The target was a nucleotidyltransferase domain-containing protein from unclassified Candidatus Bathyarchaeota.

Target sequence (possibly a single domain): MGVWRKSFYRARCTMLVKVFRMDKMELRELHRFFKGEEPIVVAYLFGSVAKGAVGGLSDVDVAVLLSKGYDLTLDYRLYLIDKLTEIIGKETDVVMLNEVSPLLRYEVIKCGKVLYCRDECERVAFEERTLDEYLDMGRIEKEYLRCLLQKES

Starting minibinder: SYRAQMDELRPLYRDAKPDAPDTERHRWLIAYIDRLFNRLEAAIAEPNPDEDRVRDLLAEIAELEKELAN

Folding the sequences together gives this model.
């Protein structure tokens, strides 16, 4: 089970380490903001993969996970973008983890930093589900390659 | 050309109706679209523009402009 290679995402994680530094006042204000946003279970700070050699879409990327029972709306995403940009003082983009690909979810939990967590048990459960989904996709790809290599030998 | 496609979209976003029904939502949409146009213009101006990035920006702007029309 532990022999699966994650080199593809490891290389991208190395590039994502270029995270701007926030002072303690900004972090406290972010915590206060997230605490008031009942739908948000956990928020991560992460770097954009698209920021490699070409440049990024924003200076800061924040990923949020909403609790079940709350609607994933464009209006809420735009609201978060507006408020977080104001608090951080830099252009900020927001990713809703509930509706992104398993690959992006894995990248966020692997390379990102937790900015806020309302419910540690729910965060751990989310991260475990994300890892399981990622490994299942890798298992499928590995099984396919194994079948191809058996045909050649 | 990408410049032509960008110029075609810009008037739609700038022709905001005089009686915008939700000033806060409308303001958020306009502000975000404006940021995307700035990024698009910078991406097109690069010596070797990334076609996938430019195409994605154009598509996102077009989708957000539909929200303004709603």
């Amino acid at each position: 089970m532990g022999v699966w290679r994650k080199s593809f995402y490891r290389a991208r994680c190395t590039m994502l380490v270029k995270v701007f530094r926030m002072d303690k006042m900004e972090l406290r204000e972010l915590h206060r903001f997230f605490k008031g946003e009942e739908p948000i279970v956990v928020a991560y700070l992460f770097g954009s993969v698209a920021k490699g050699a070409v440049g990024g879409l924003s200076d800061v990327d924040v990923a949020v996970l909403l609790s079940k029972g709350y609607d994933l709306t464009l209006d809420y995403r735009l609201y978060l973008i507006d408020k977080l940009t104001e608090i951080i003082g830099k252009e900020t983009d927001v990713v809703m983890l509930n509706e992104v690909s398993p690959l992006l979810r894995y990248e966020v939990i692997k390379c990102g930093k937790v900015l806020y967590c309302r419910d540690e048990c729910e965060r751990v459960a989310f991260e475990e589900r994300t890892l399981d989904e990622y490994l299942d996709m890798g298992r499928i790809e590995k099984e396919y390659l194994r079948c191809l290599l058996q045909k050649e030998s | 050309s990408y410049r032509a496609q960008m110029d075609e979209l810009r008037p739609l976003y700038r022709d905001a109706k005089p009686d915008a029904p939700d000033t806060e939502r409308h303001r958020w949409l306009i502000a975000y679209i404006d940021r995307l146009f700035n990024r698009l213009e910078a991406a097109i101006a690069e010596p070797n523009p990334d076609e996938d990035r430019v195409r994605d920006l154009l598509a996102e702007i077009a989708e957000l402009e539909k929200e303004l029309a709603n």

All structures, and all verdicts on whether a substitution helped, hurt or left binding alone, were computed rather than measured.

The first mutant, p.Arg35Leu in helix 2 of the binder, was a poorer predicted binder than the starting design. It exchanged a long, positive side chain for a shorter hydrophobic one. Neither design could be placed reliably on the target, so no contact explained the difference, and the starting design remained the baseline (the best design so far).

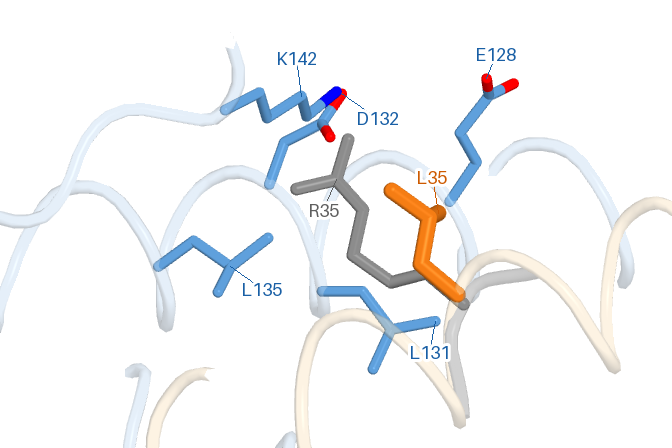
Binder p.Arg35Leu near target Glu128, Leu131, Asp132 and Leu135, with the old binder laid onto the new pose, the old side chain gray, the new one orange and target residues blue. Only one of the repeated predictions is pictured each time, with dashes for its possible hydrogen bonds; some don't hold up in repeat predictions, and the text doesn't count them.

Combining p.Arg53Ser, p.Leu57Phe and p.Glu60Ala in helix 3 was computed to be unfavorable. The mutant removed two charges and enlarged a hydrophobic side chain. Its position on the target was uncertain, and the three effects could not be separated.

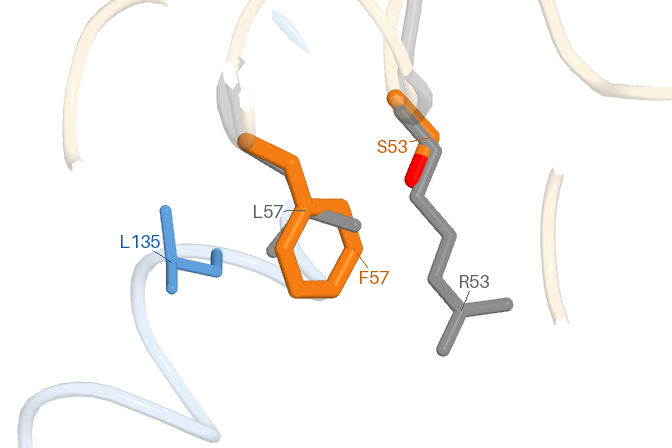
Binder p.Arg53Ser and p.Leu57Phe with target Leu135, the old binder laid onto the new pose.

Back in helix 2, p.Arg35Tyr was predicted to be deleterious. Tyrosine offered a ring for packing and a hydroxyl for hydrogen bonding, but no dependable binding mode emerged.

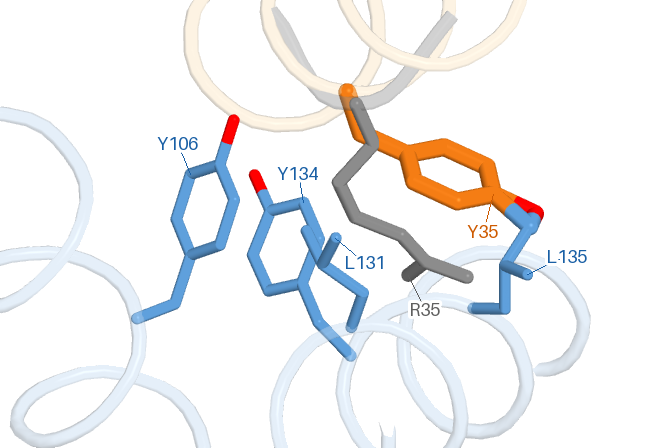
Binder p.Arg35Tyr with target Tyr106, Leu131, Tyr134 and Leu135, the old binder laid onto the new pose.

At the same position, p.Arg35Asn also gave a poorer predicted binder, again without a trustworthy placement. Aliphatic, aromatic and small polar replacements had thus all fared worse than arginine in the starting background.

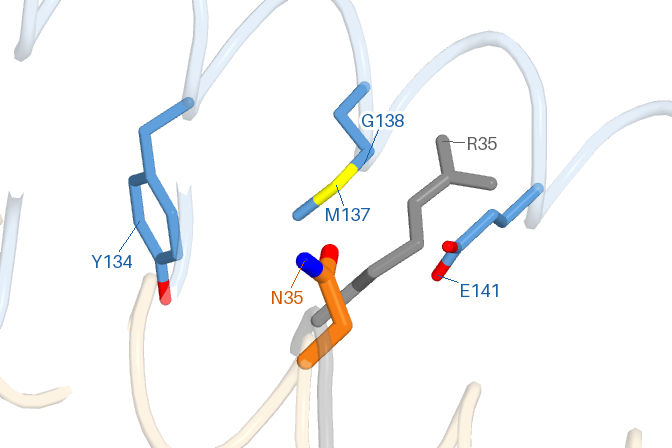
Binder p.Arg35Asn with target Tyr134, Met137 and Glu141, overlaid in the new pose.

The helix 3 substitution p.Glu60Tyr was computed to be unfavorable. Trading a carboxylate for an aromatic ring left the docking unresolved, so there were no contacts to interpret.

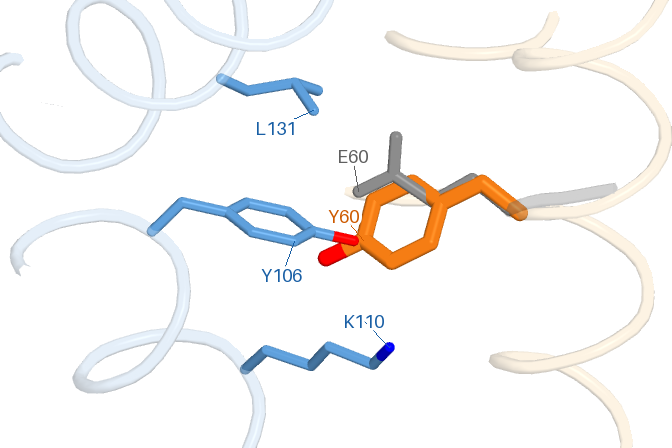
Binder p.Glu60Tyr with target Tyr106, Lys110 and Leu131, overlaid in the new pose.

With p.Trp28Arg in helix 2, the design was a far better predicted binder. It now took up a well-defined position, in which binder Arg28 lay against Leu78, Tyr79 and Asp82 on a target helix and formed a salt bridge with that aspartate. Arginine probably suited this mixed patch because its hydrocarbon stem could rest on the nonpolar residues while its charged tip paired with the acid. Tryptophan could have supplied packing surface, but no positive charge. This mutant became the baseline.

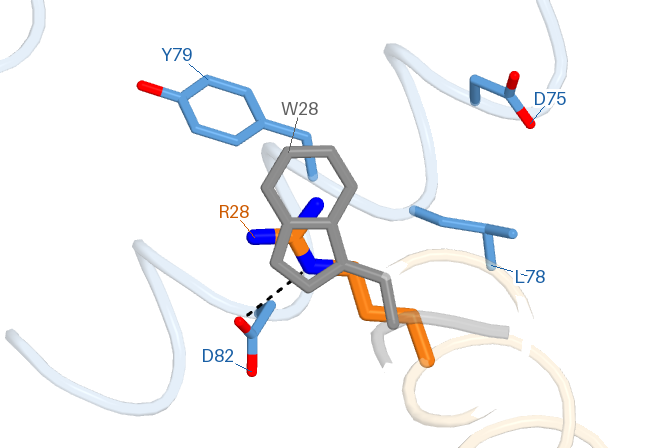
Binder p.Trp28Arg with target Asp75, Leu78, Tyr79 and Asp82.

The next mutant carried p.Ala16Ile in helix 1, p.Arg35Leu in helix 2 and p.Glu60Arg in helix 3, and was predicted to be beneficial. Binder position 16 had no consistent contact with the target before or after. Binder Arg35 had made a salt bridge to target Glu91 and a hydrogen bond to the backbone of target Thr92. Leucine gave up both and nestled against the target's Glu91, Thr92 and Asp93. At binder position 60, the charge reversal exchanged a salt bridge to target Arg77 for one to target Asp93, although it left the two arginines close together.

The binder also shifted. Its Tyr32 gained packing against target Asp93, and its Arg39 settled against target Asp59 and hydrogen bonded to the backbone of target Val60, while its Arg25 lost packing against target Asp75. No single substitution could be credited from this comparison, and all three were carried into the new baseline. Notably, p.Arg35Leu had been unfavorable alone in the starting design, so either its effect depended on context or its companions outweighed it.

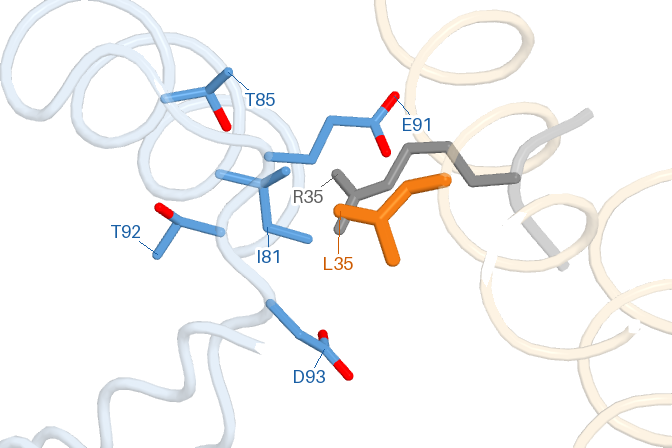
Binder p.Arg35Leu with target Ile81, Thr85, Glu91, Thr92 and Asp93.

In helix 3, p.Val54Ile was predicted to be neutral. Neither side chain engaged the target steadily, which was probably why one extra carbon mattered little. The baseline kept valine.

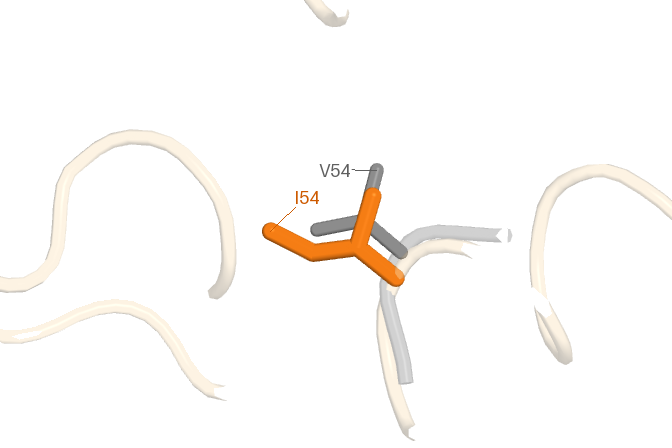
Binder p.Val54Ile, with no target residue near enough to be drawn.

Together, p.Glu24Gln and p.Arg27Asp in helix 2 and p.Glu67Arg in helix 3 made a far poorer predicted binder, which no longer docked convincingly. In the baseline, binder Glu24 sat near the like charge of target Asp82, binder Arg27 formed a salt bridge with that same aspartate, and binder Glu67 leaned on target Leu74. Neutralizing position 24 might have eased a repulsion, but aspartate at 27 would have replaced an attraction with a new repulsion. That was a plausible cause of the loss, though it was not tested alone.

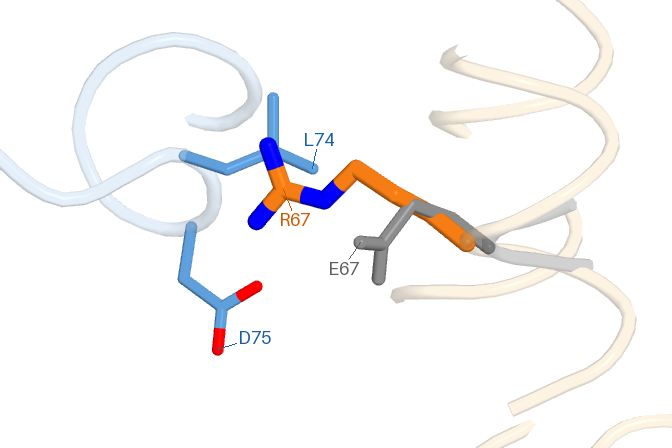
Binder p.Glu67Arg with target Leu74 and Asp75, the mutant laid onto the earlier design's pose.

The reversion p.Arg60Glu was computed to be unfavorable. Binder Glu60 recovered its salt bridge with target Arg77, and binder Tyr32 gained packing against that arginine, but the bridge from position 60 to target Asp93 disappeared. This mutant isolated one member of the earlier accepted trio and showed that Arg60 contributed in this background. Pairing with target Asp93 was apparently worth more than pairing with target Arg77, even at the price of a nearby like charge.

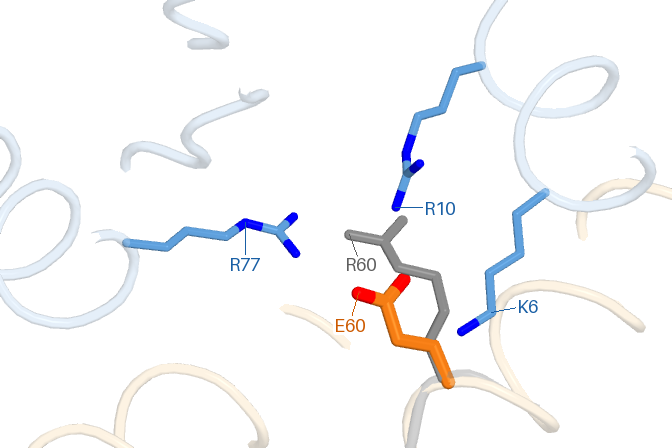
Binder p.Arg60Glu with target Lys6, Arg10 and Arg77, the old binder laid onto the new pose.

A mutant with p.Arg28Met and p.Ala42Arg in helix 2 and p.Leu64Trp in helix 3 was predicted to be strongly deleterious, and its placement became unreliable. Methionine kept a flexible, nonpolar chain at binder position 28 but could not form the salt bridge to target Asp82. Binder Leu64 had rested on target Leu74, where tryptophan may have been too bulky, whereas binder Ala42 had made no lasting contact. Any of the three could have contributed.

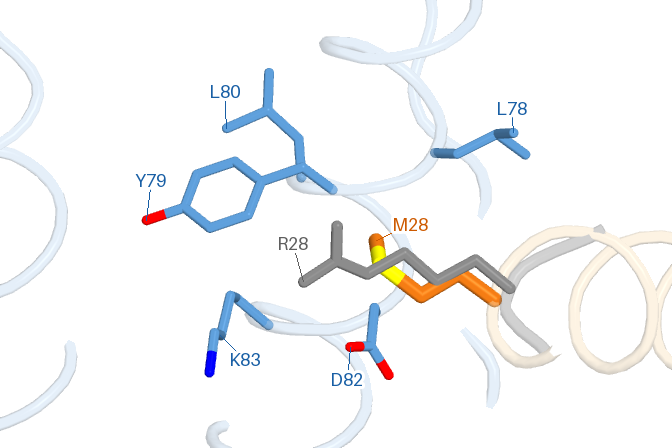
Binder p.Arg28Met with target Leu78, Tyr79, Asp82 and Lys83, overlaid in the earlier design's pose.

On its own, p.Arg28Tyr gave a far poorer predicted binder. Binder Arg28 had packed against target Leu78 and Tyr79 and paired with target Asp82, despite the positive charge of target Lys83 nearby. With tyrosine, the defined binding mode was lost. Since the designs with tryptophan or methionine here had also lacked one, packing surface alone seemed insufficient, and the charge pair was the likely missing ingredient.

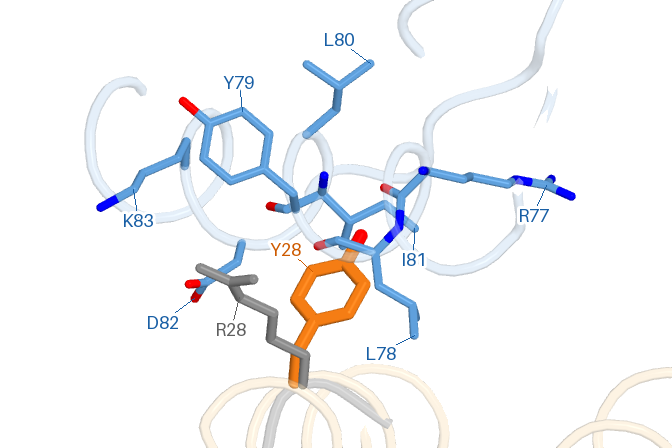
Binder p.Arg28Tyr with target residues Arg77 through Lys83, overlaid in the earlier design's pose.

Lengthening an acidic side chain in helix 2 with p.Asp34Glu left predicted binding about the same. Binder Asp34 had only grazed target Glu91, and glutamate found no regular partner. Elsewhere, binder Arg25 regained packing against target Asp75 without a clear benefit. The substitution was not kept.

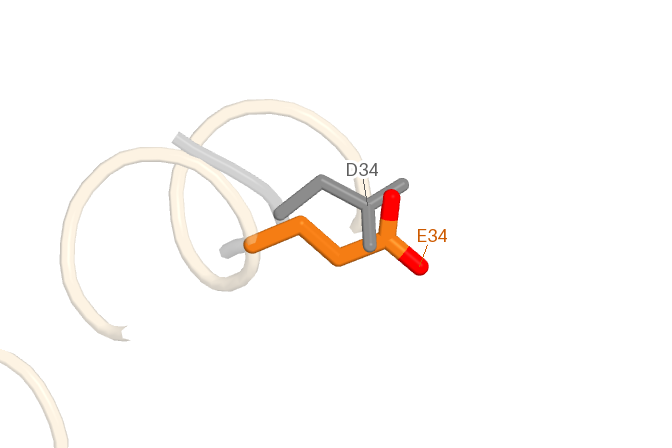
Binder p.Asp34Glu, with no target residue within drawing range.

The combination of p.Leu29Tyr and p.Arg39Lys in helix 2 with p.Arg53Pro in helix 3 was computed to be highly unfavorable, leaving no credible docked arrangement. Binder Leu29 had sat against target Leu78, and binder Arg53 had paired with target Asp59. Binder Arg39 had bridged to the target's Asp59, Asp61 and Asp93 while hydrogen bonding to its Val60 backbone. Lysine preserved the charge but lacked the broad guanidinium group that lets arginine engage several partners. Proline removed a charge and probably distorted helix 3, so the loss could not be assigned to lysine, or to the larger ring at position 29.

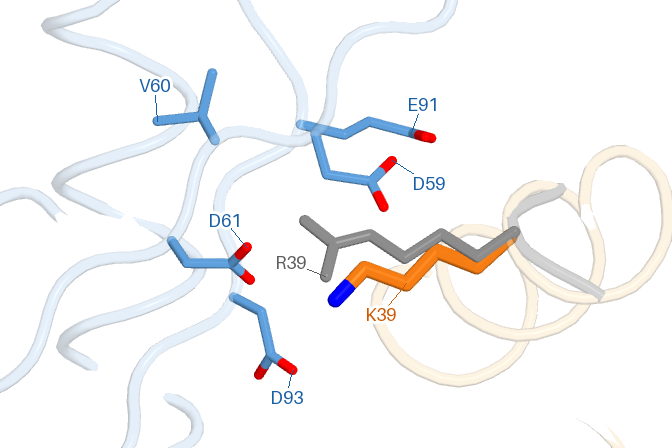
Binder p.Arg39Lys with target Asp59, Val60, Asp61 and Asp93, overlaid in the earlier design's pose.

Introducing p.Tyr32Glu and p.Arg39Gln in helix 2 along with p.Ala59Pro in helix 3 produced a far poorer predicted binder with no reliable placement. Binder Tyr32 had hydrogen bonded to target Arg77 and Asp93 and packed against target Leu78, Ile81 and Asp93. Glutamate removed the ring and would have brought a negative charge toward that aspartate, while glutamine at binder position 39 could form no salt bridges. Binder Ala59 had no stable target contact, but proline could have disrupted its helix. These explanations could not be told apart.

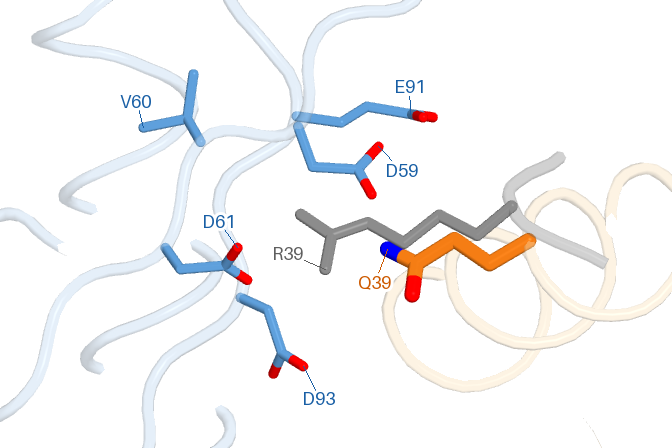
Binder p.Arg39Gln with target Asp59, Val60, Asp61 and Asp93, overlaid in the earlier design's pose.

The single substitution p.Arg25Trp in helix 2 was predicted to be severely deleterious. Binder Arg25 had formed a salt bridge with target Asp75, and the mutant could no longer be positioned with confidence. Loss of that charge pair, difficulty accommodating the rigid indole, or both could have been responsible.

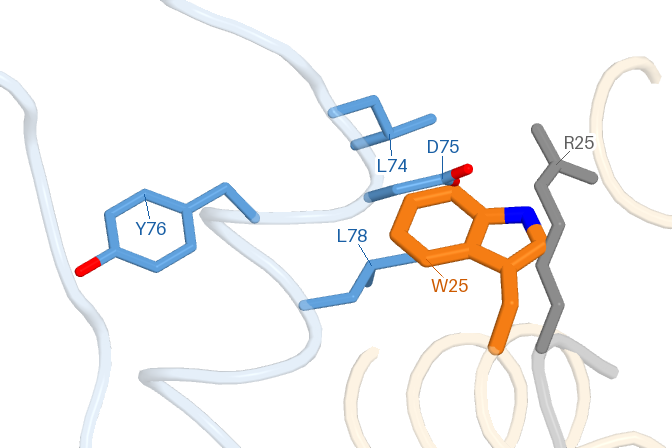
Binder p.Arg25Trp with target Leu74, Asp75, Tyr76 and Leu78, overlaid in the earlier design's pose.

In helix 1, p.Pro18Ala was computed to be favorable. Neither residue made persistent contact with the target, so the interface did not explain the gain. Alanine restored a backbone amide hydrogen and generally suits helices better than proline, which may have steadied the binder's own fold. The substitution was kept.

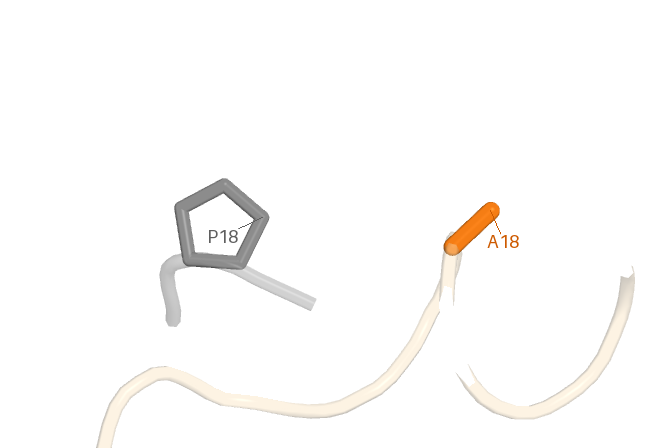
Binder p.Pro18Ala, the old binder laid onto the new pose, with no target residue close enough to be drawn.

That mutant was the best design overall, a far better predicted binder than the start, with a confidently modelled interface. It carried p.Ala16Ile, p.Pro18Ala, p.Trp28Arg, p.Arg35Leu and p.Glu60Arg.

Final sequence: SYRAQMDELRPLYRDIKADAPDTERHRRLIAYIDLLFNRLEAAIAEPNPDEDRVRDLLARIAELEKELAN

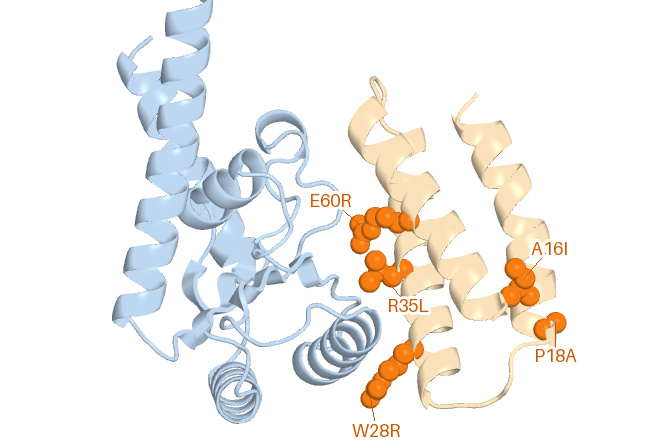
The whole final complex, with the target pale blue, the binder pale orange and side chains that differ from the start shown as orange spheres.

For this target, the predictions favored a binder whose helix 2 presented arginines to acidic residues around a small hydrophobic patch. Single substitutions supported binder Arg28 against target Asp82 and binder Arg25 against target Asp75 most strongly, followed by binder Arg60, from helix 3, against target Asp93. In the final model, binder Arg39 also paired with target Asp61, and binder Tyr32 combined ring packing on target Leu78 and Ile81 with hydrogen bonds to target Arg77 and Asp93, though both were only changed alongside other residues. Binder Leu29 covered target Leu78, binder Leu35 lay along target residues 91 to 93, binder Asn38 hydrogen bonded to target Glu91, and binder Leu64 and Glu67 met target Leu74.

The predictions disfavored the aromatic replacements tried at binder positions 25 and 28 and a return to glutamate at 60. Less certainly, they argued against acids at 27 or 32, replacing Arg39, and prolines in helix 3. Conservative changes at binder positions 34 and 54 made little computed difference, while alanine was preferred to proline at position 18, away from the interface.